Tuning a helical minibinder against a Caenorhabditis ubiquitin-like domain

The starting design is a 93-residue helical minibinder that lays its first helix across the strands and neighbouring loops of its target, a ubiquitin-like domain-containing protein from Caenorhabditis. All structures and outcomes here are a prediction model's reading of the interface, not laboratory measurements.

Target sequence: MKINARAGSDKFTIEVHENDLVSTLKDKITKKLFRLVYSGRHLEDGKHLSDYNMKDGHYVEVLGRLLSCTDCSEHNHGNIDR

Starting binder sequence: SSEAAKIYEDTYEKLATARVTFQNYGDDNNSKVAKDFVKKAEKKIKEVEQQFQQLQHHQHPQQLQQLKQLQQLLDEAIDNKSDKTIDKVEKFL

In silico complex, binder last:
């Protein structure tokens, strides 16, 4: 199935299987840490996409932080995709 | 202040959450209200990003109060996923 990802103003499509782990979906987007939101819920890495009833053609939000943590702007190299 | 920064961050995250939630809802239910919200949400998200980048210089207490009210309406709409609650927050925008 195909899922549409929104990250800020960007949009891109990802091919997935409903039996994929959330962590597999995150790896297809980037190897950096971020949060995914679907159906008003933050997706947990150890769950499958089918656990959230993810449907073909649906959208997920890729949330990086607007605020860096205290150490993010100078020493953070892997927590937020930008 | 750190309280103001949190309000903008929370507002941004709730808007982004609502954007995809109501995009999916609108596509599944053919809801014009949800699609109209998504269009307004796109504009509001950019506005919030801009205002957040300028936050160092100071608070706008009336603006912060409006953002907190927006957060409540977004929470209600996300929880209910109904044209009525989506329309209410869309018109607030």
């Amino acid at each position: 199935m195909k899922i549409n990802a929104r990250a800020g103003s960007d949009k891109f499509t990802i091919e997935v299987h409903e039996n994929d782990l959330v962590s597999t979906l995150k790896d297809k987007i980037t190897k950096k840490l971020f949060r995914l939101v679907y159906s008003g819920r933050h997706l947990e890495d150890g769950k499958h996409l089918s656990d959230y009833n993810m449907k073909d053609g649906h959208y997920v939000e890729v949330l990086g932080r607007l605020l860096s943590c205290t150490d993010c702007s100078e020493h953070n190299h892997g927590n937020i995709d930008r | 202040s750190s309280e103001a920064a949190k309000i903008y961050e929370d507002t941004y995250e709730k808007l982004a959450t609502a954007r995809v939630t109501f995009q999916n809802y609108g596509d599944d239910n053919n809801s014009k209200v949800a699609k109209d919200f998504v269009k307004k949400a796109e504009k509001k998200i950019k506005e919030v990003e801009q205002q957040f980048q300028q936050l160092q210089h100071h608070q706008h207490p009336q603006q912060l109060q409006q953002l907190k009210q927006l957060q409540q309406l977004l929470d209600e709409a996300i929880d209910n996923k109904s044209d009525k609650t989506i329309d209410k927050v869309e018109k607030f925008l």

Midway along helix 1, the binder's Val20 sits against target Arg6, Tyr59, Val60 and Glu61. Binder Glu13 and Arg19 form salt bridges with target Arg35 and Glu61, respectively, while binder Asn24 and Asp28 hydrogen-bond to the target around His58 and Tyr59. From helix 2, Glu42 pairs with target Arg6, and Phe52 rests on target Leu66 and Leu67.

Every replacement is made in the binder, and each trial is compared with the incumbent, the best design so far.

Trial 1 combines Glu13Asp, Ala16Val, Gln23Phe and Ile78Pro. By the model, this variant is far less likely to bind, and it has no reliable placement. Aspartate shortens the reach toward target Arg35, valine adds bulk beside target Glu61, and phenylalanine puts a ring next to target Tyr59. Proline may also distort helix 3. Any of these could be responsible.

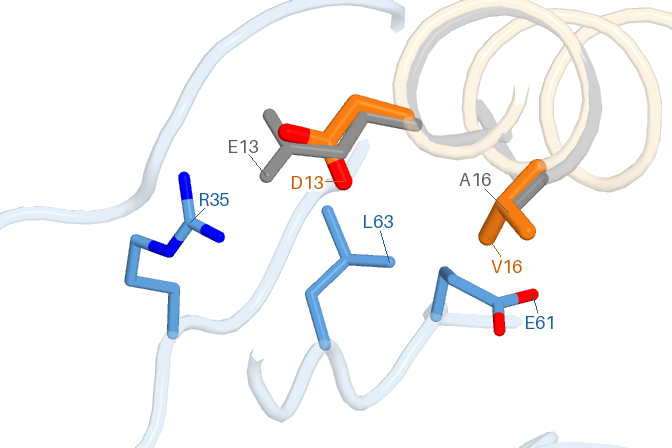
Glu13Asp and Ala16Val, laid onto the earlier pose near target Arg35, Glu61 and Leu63, with old side chains gray, new ones orange and target residues blue. Here and below, any dashes link polar atoms that lie close in one sampled model; the text counts only contacts that most of the models share.

Trial 2 brings Tyr12Thr, Glu13Leu, Ala16Gly and Gln23Arg. Predicted affinity decreases sharply, and the model cannot settle on a complex. The set removes the ring touching target Leu66, the acid paired with target Arg35 and the methyl group against target Glu61. Glycine also tends to loosen a helix, so several causes are plausible.

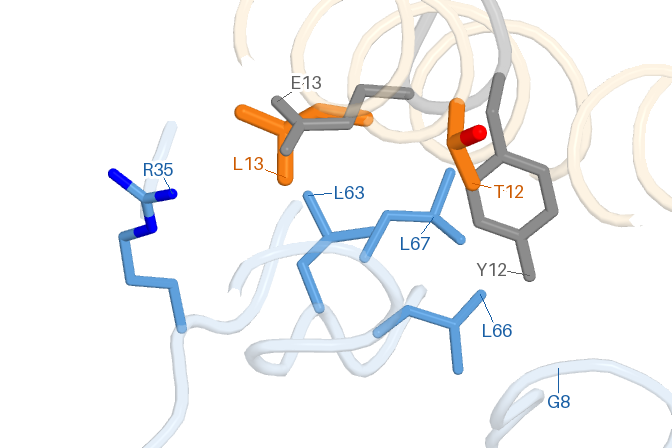
Glu13Leu and Tyr12Thr with target Arg35, Leu63, Leu66 and Leu67.

Trial 3 makes one replacement, Glu13Lys. It outperforms the starting design in silico and becomes the incumbent. The salt bridge to target Arg35 gives way to two positive charges close together, although lysine keeps the contact with target Leu63, and binder Phe52 now also reaches target Ser68. These contacts do not readily explain the gain, but they suggest the salt bridge is dispensable.

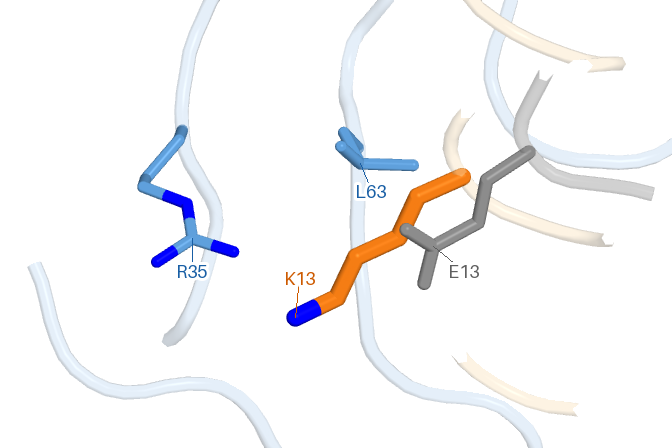
Glu13Lys beside target Arg35 and Leu63.

Trial 4 tries Glu49Lys in helix 2, which is predicted to be very harmful. Glutamate lay against target Leu66, whereas lysine only grazes Leu67. Elsewhere, binder Val20 loses touch with target Arg6, and binder Asp28 gains a salt bridge to target Lys55. The binder may have shifted slightly, though so large a drop is hard to account for.

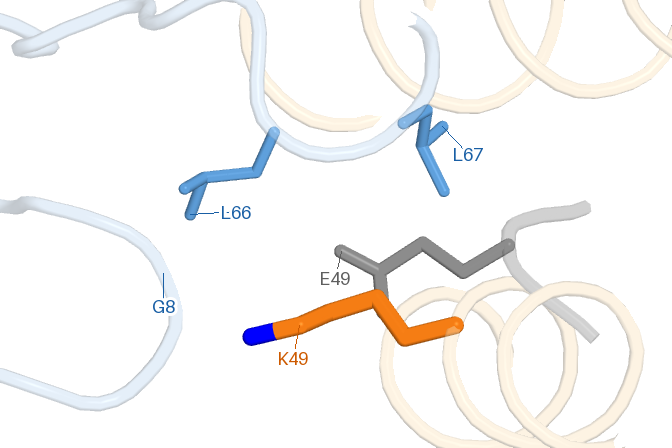
Glu49Lys near target Gly8, Leu66 and Leu67.

Trial 5 is Val20Ile, and predicted affinity decreases steeply. Isoleucine touches the same target residues as valine did: Arg6, Tyr59, Val60 and Glu61. With no partner lost, a reasonable inference is that this central spot has little room for an extra carbon.

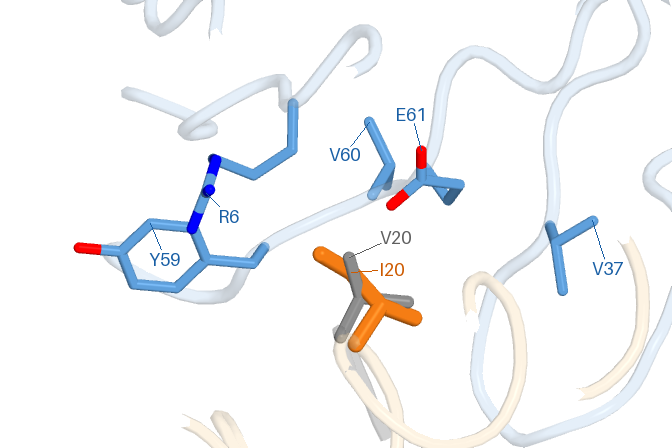
Val20Ile among target Arg6, Val37, Tyr59, Val60 and Glu61.

Trial 6 groups Lys13Glu, Val20Thr, Ala41Ser and Glu49Lys. The variant is more likely to bind, by the model, and all four carry forward in the new incumbent. Glu13 restores the salt bridge to target Arg35. Thr20 keeps valine's neighbours with a side chain of similar size, now bearing a hydroxyl that may suit the partly polar surroundings. Ser41 makes no lasting contact, Lys49 lies against target Leu66, and binder Lys81 picks up target Ser39.

No single replacement can take the credit. The group reverses the gain made at position 13 and includes the lysine that fared badly in trial 4, so effects evidently depend on the surrounding sequence.

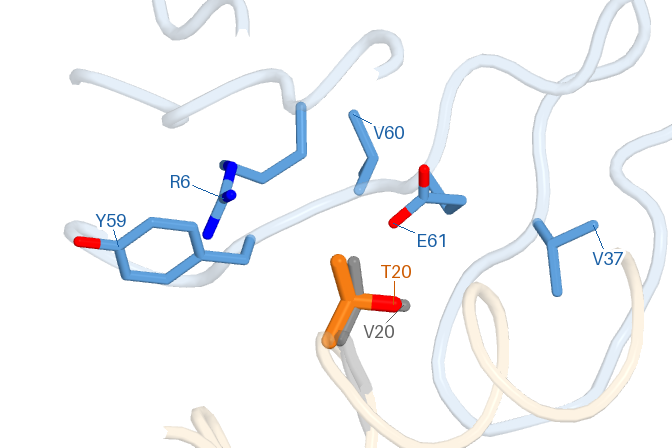
Val20Thr with target Arg6, Val37, Tyr59, Val60 and Glu61.

Trial 7 introduces Glu9Leu, Glu13Gln, Asp28Leu and His57Gln. It underperforms badly in silico, leaving the binding arrangement uncertain. Leucine side chains cannot supply Glu9's hydrogen bond to the backbone of target Leu66, or Asp28's links to target Lys55 and His58. Losing polar anchors at both ends of the helix may be the problem. Position 13 also loses its charge, while His57 had no stable contact to lose.

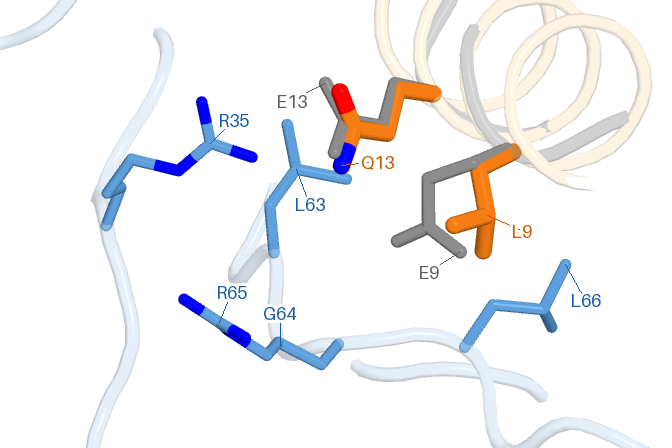
Glu9Leu and Glu13Gln, laid onto the earlier pose near target Arg35, Leu63 and Leu66.

Trial 8 applies Ala16Gln, Gln23Glu, Asn24Gln and Phe52Leu. Together they are predicted to be strongly harmful, and no dependable complex emerges. Glutamine may crowd target Glu61 where alanine fitted, and the longer amide at 24 may overshoot the backbone of target Tyr59. The new charge beside Tyr59 and the lost ring near target Leu66 cannot be judged separately.

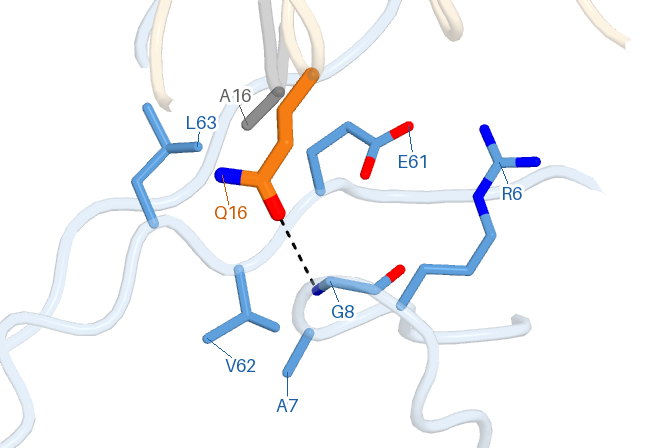
Ala16Gln near target Arg6, Glu61 and Leu63.

Trial 9 consists of Glu9Leu, Tyr12Ala, Arg19Lys and Gln56Asp. Predicted affinity decreases greatly, with no trustworthy docking to inspect. Arg19 had linked target Glu61 and the backbone of target Gly8. Lysine keeps the charge but lacks the broad guanidinium group that can serve both. The replacements at 9 and 12 also disturb contacts with target Leu66, so the cause remains open.

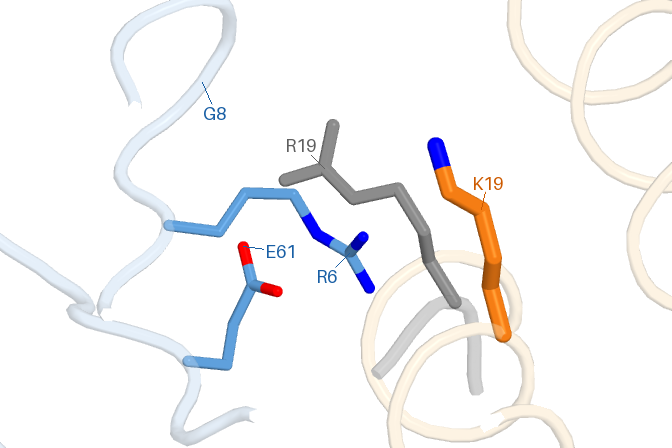
Arg19Lys with target Arg6, Gly8 and Glu61.

Trial 10 puts in Thr20Lys, Thr21Gln, Asn24Trp and Phe52Gln. The model finds this variant much less likely to bind and cannot place it with certainty. Thr21 and Asn24 had been hydrogen-bonding to the backbone of target Gly40 and Tyr59, respectively. Enlarging both, along with the central Thr20, plausibly keeps the helix from lying close to the target.

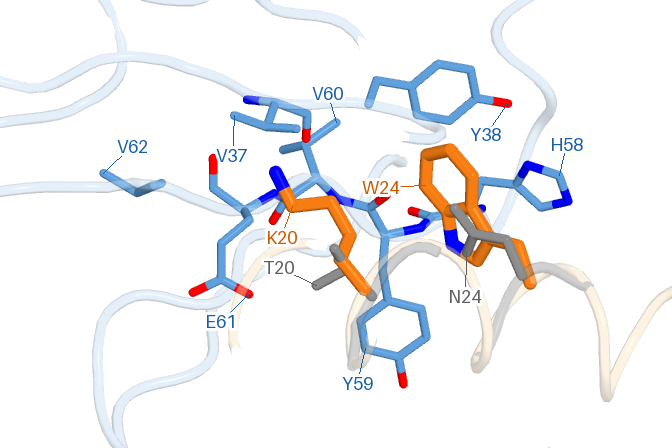
Asn24Trp and Thr20Lys, laid onto the earlier pose near target Val37, His58, Tyr59 and Glu61.

Trial 11 tests Gln53Lys in helix 2. It is predicted to be harmless but no real help, so the incumbent stays. Glutamine only brushed target Leu67, and lysine finds no regular partner, as might be expected at the rim of an interface. Binder Tyr12 gains a contact with target Leu63 without evident benefit.

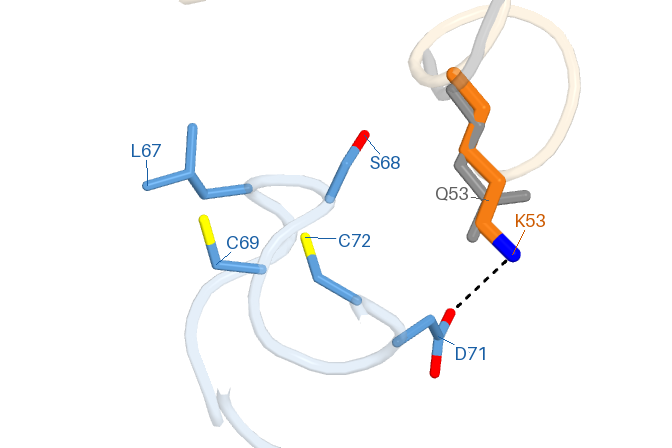
Gln53Lys near target Leu67, Ser68 and Cys69.

Trial 12 is Thr21Glu, which underperforms the incumbent in silico. Glutamate keeps the hydrogen bond to the backbone of target Gly40 and adds one to that of Ser39. Binder Tyr12 reaches target Leu63, and Thr20 bonds to target Glu61. However, Thr20 loses target Arg6, and binder Lys81 loses target Ser39. The longer side chain may buy its hydrogen bonds at the cost of overall fit.

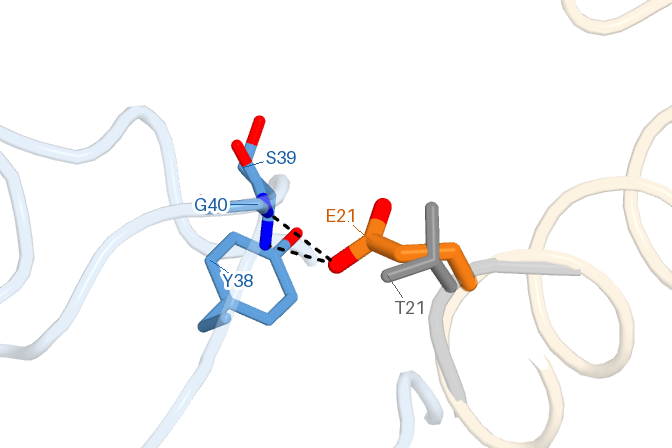
Thr21Glu beside target Tyr38, Ser39 and Gly40.

Trial 13 joins Thr17Ile, Ile45Leu, Phe52His and Gln54His. Predicted affinity increases, and this variant takes over as the incumbent. Ile17 extends threonine's contact with target Val37 to Leu63 as well, a natural match for a nonpolar side chain, and binder Asn24 gains a hydrogen bond to target Ser39. Positions 45 and 54 stay clear of the target.

Meanwhile, His52 gives up phenylalanine's contacts with target Leu66, Leu67 and Ser68, and binder Glu9 and Lys49 lose their hydrogen bond and packing, respectively, with Leu66. This grip on the target's loop therefore appears optional.

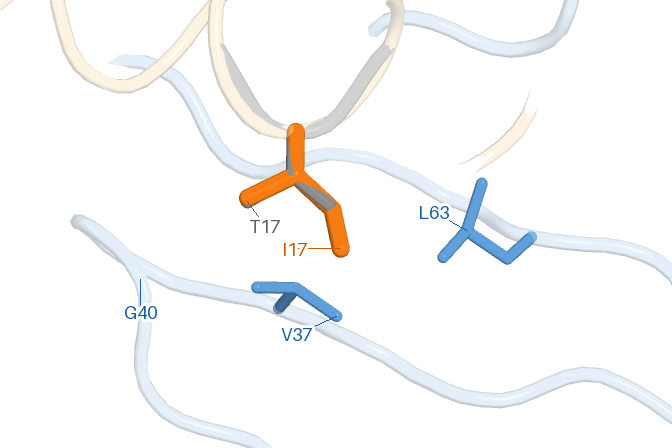
Thr17Ile with target Val37, Gly40 and Leu63.

Trial 14 uses Ala16Gly, Arg19Gln, Thr20Ile and Gln23Arg. The variant falls far behind in silico, and its position on the target is unresolved. All four replacements lie in the middle of the binding helix. Glutamine cannot keep Arg19's salt bridge to target Glu61, and isoleucine at 20 was already costly alone, though neither is isolated here.

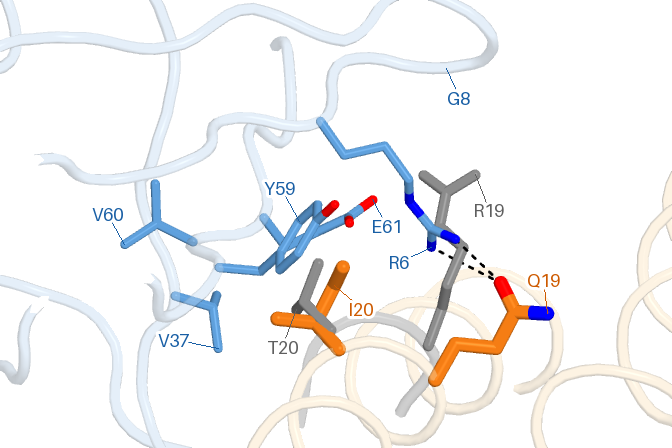
Thr20Ile and Arg19Gln near target Arg6, Gly8, Tyr59 and Glu61.

Trial 15 makes the replacement Asn24Ser. By the model, the binder becomes far less likely to bind, and it loses any well-defined placement. Asparagine had hydrogen-bonded to target Ser39 and the backbone of Tyr59 while nestling against His58 and Tyr59. Serine is polar too, but its short hydroxyl probably cannot span these partners as the amide does.

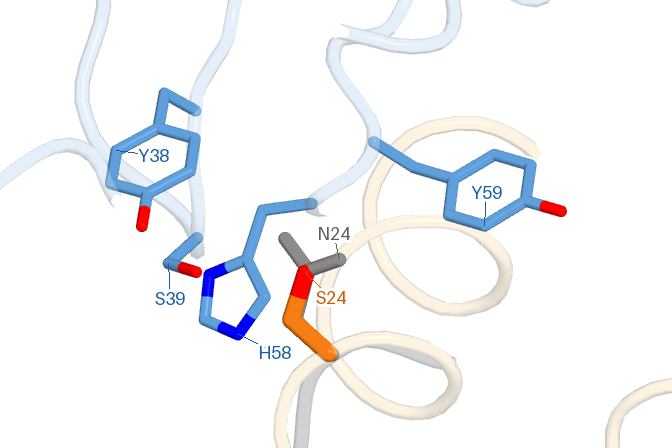
Asn24Ser, laid onto the earlier pose near target Ser39, His58 and Tyr59.

Trial 16 tries Arg19Tyr, and predicted affinity decreases by a wide margin. Tyrosine still leans on target Arg6 and removes the closeness of like charges there. However, it forfeits the salt bridge to target Glu61 and the hydrogen bond to the backbone of target Gly8. Those links seem to be worth much more than the repulsion costs.

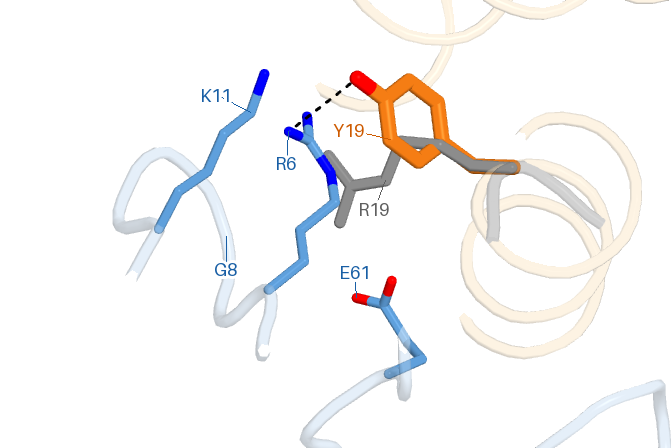
Arg19Tyr with target Arg6, Gly8, Lys11 and Glu61.

Trial 17 reverts one position with Ile17Thr. It performs about the same in silico, and the incumbent keeps its isoleucine. Threonine only skims target Val37, Gly40, Glu61 and Leu63, where isoleucine sat firmly against Val37 and Leu63. That tidy nonpolar contact is thus unlikely to explain the gain in trial 13 by itself.

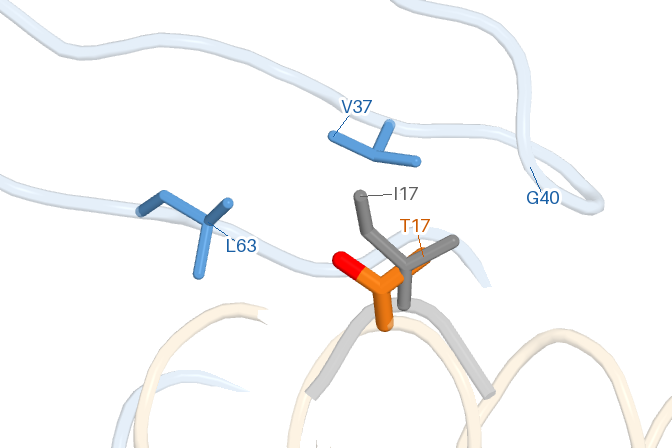
Ile17Thr near target Val37, Gly40 and Leu63.

Trial 18 combines Ile17Val, Arg19Val, Asn24Pro and Asp27Glu. The set is predicted to be severely harmful, and the model offers no convincing complex. It removes both Arg19 and Asn24, each already sensitive to single replacement, and proline may bend helix 1. The milder changes, at 17 and at the position edging target Tyr59, cannot be assessed separately.

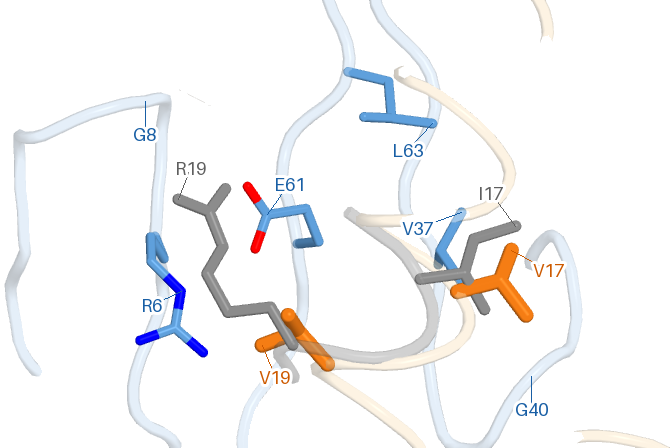
Ile17Val and Arg19Val near target Arg6, Val37, Glu61 and Leu63.

The best design overall is the one from trial 13. It far outperforms the start in silico, and the model is confident of its interface. It carries Thr17Ile, Val20Thr, Ala41Ser, Ile45Leu, Glu49Lys, Phe52His and Gln54His, with position 13 back at glutamate.

Final binder sequence: SSEAAKIYEDTYEKLAIARTTFQNYGDDNNSKVAKDFVKKSEKKLKEVKQQHQHLQHHQHPQQLQQLKQLQQLLDEAIDNKSDKTIDKVEKFL

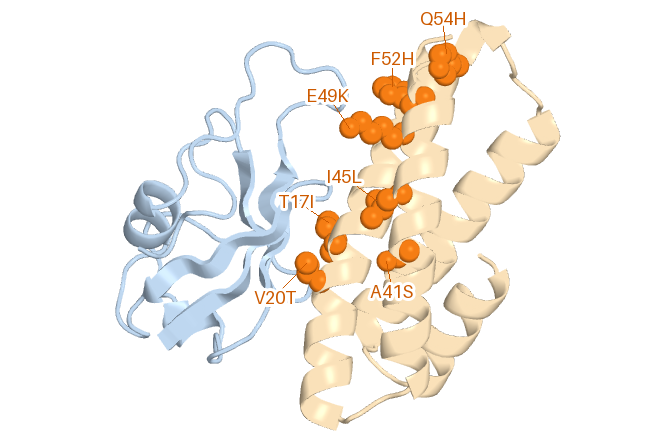
The whole final complex, with the target pale blue, the binder pale orange and side chains that differ from the start as orange spheres.

For this target, the predictions favor a helix lying close along the strand from Tyr59 to Glu61, with the binder's positions 19, 20 and 24 carrying the interface. Position 19 wants arginine, reaching target Glu61 and the Gly8 backbone. Position 20 wants a compact side chain such as threonine or valine. Position 24 wants asparagine, bridging target Ser39 and the Tyr59 backbone. Nearby, threonine is preferred over glutamate at 21.

The favored design also keeps binder Ala16 against target Glu61, Gln23 against Tyr59, Asp28 against Lys55 and His58, and Glu42 against Arg6, although none was tested alone. There is more freedom at binder positions 13, 17 and 53, and a large aromatic at 52 appears unnecessary. The predictions argue against adding bulk at 20, shortening 24, or giving up the polar links of Arg19 to relieve a nearby like charge.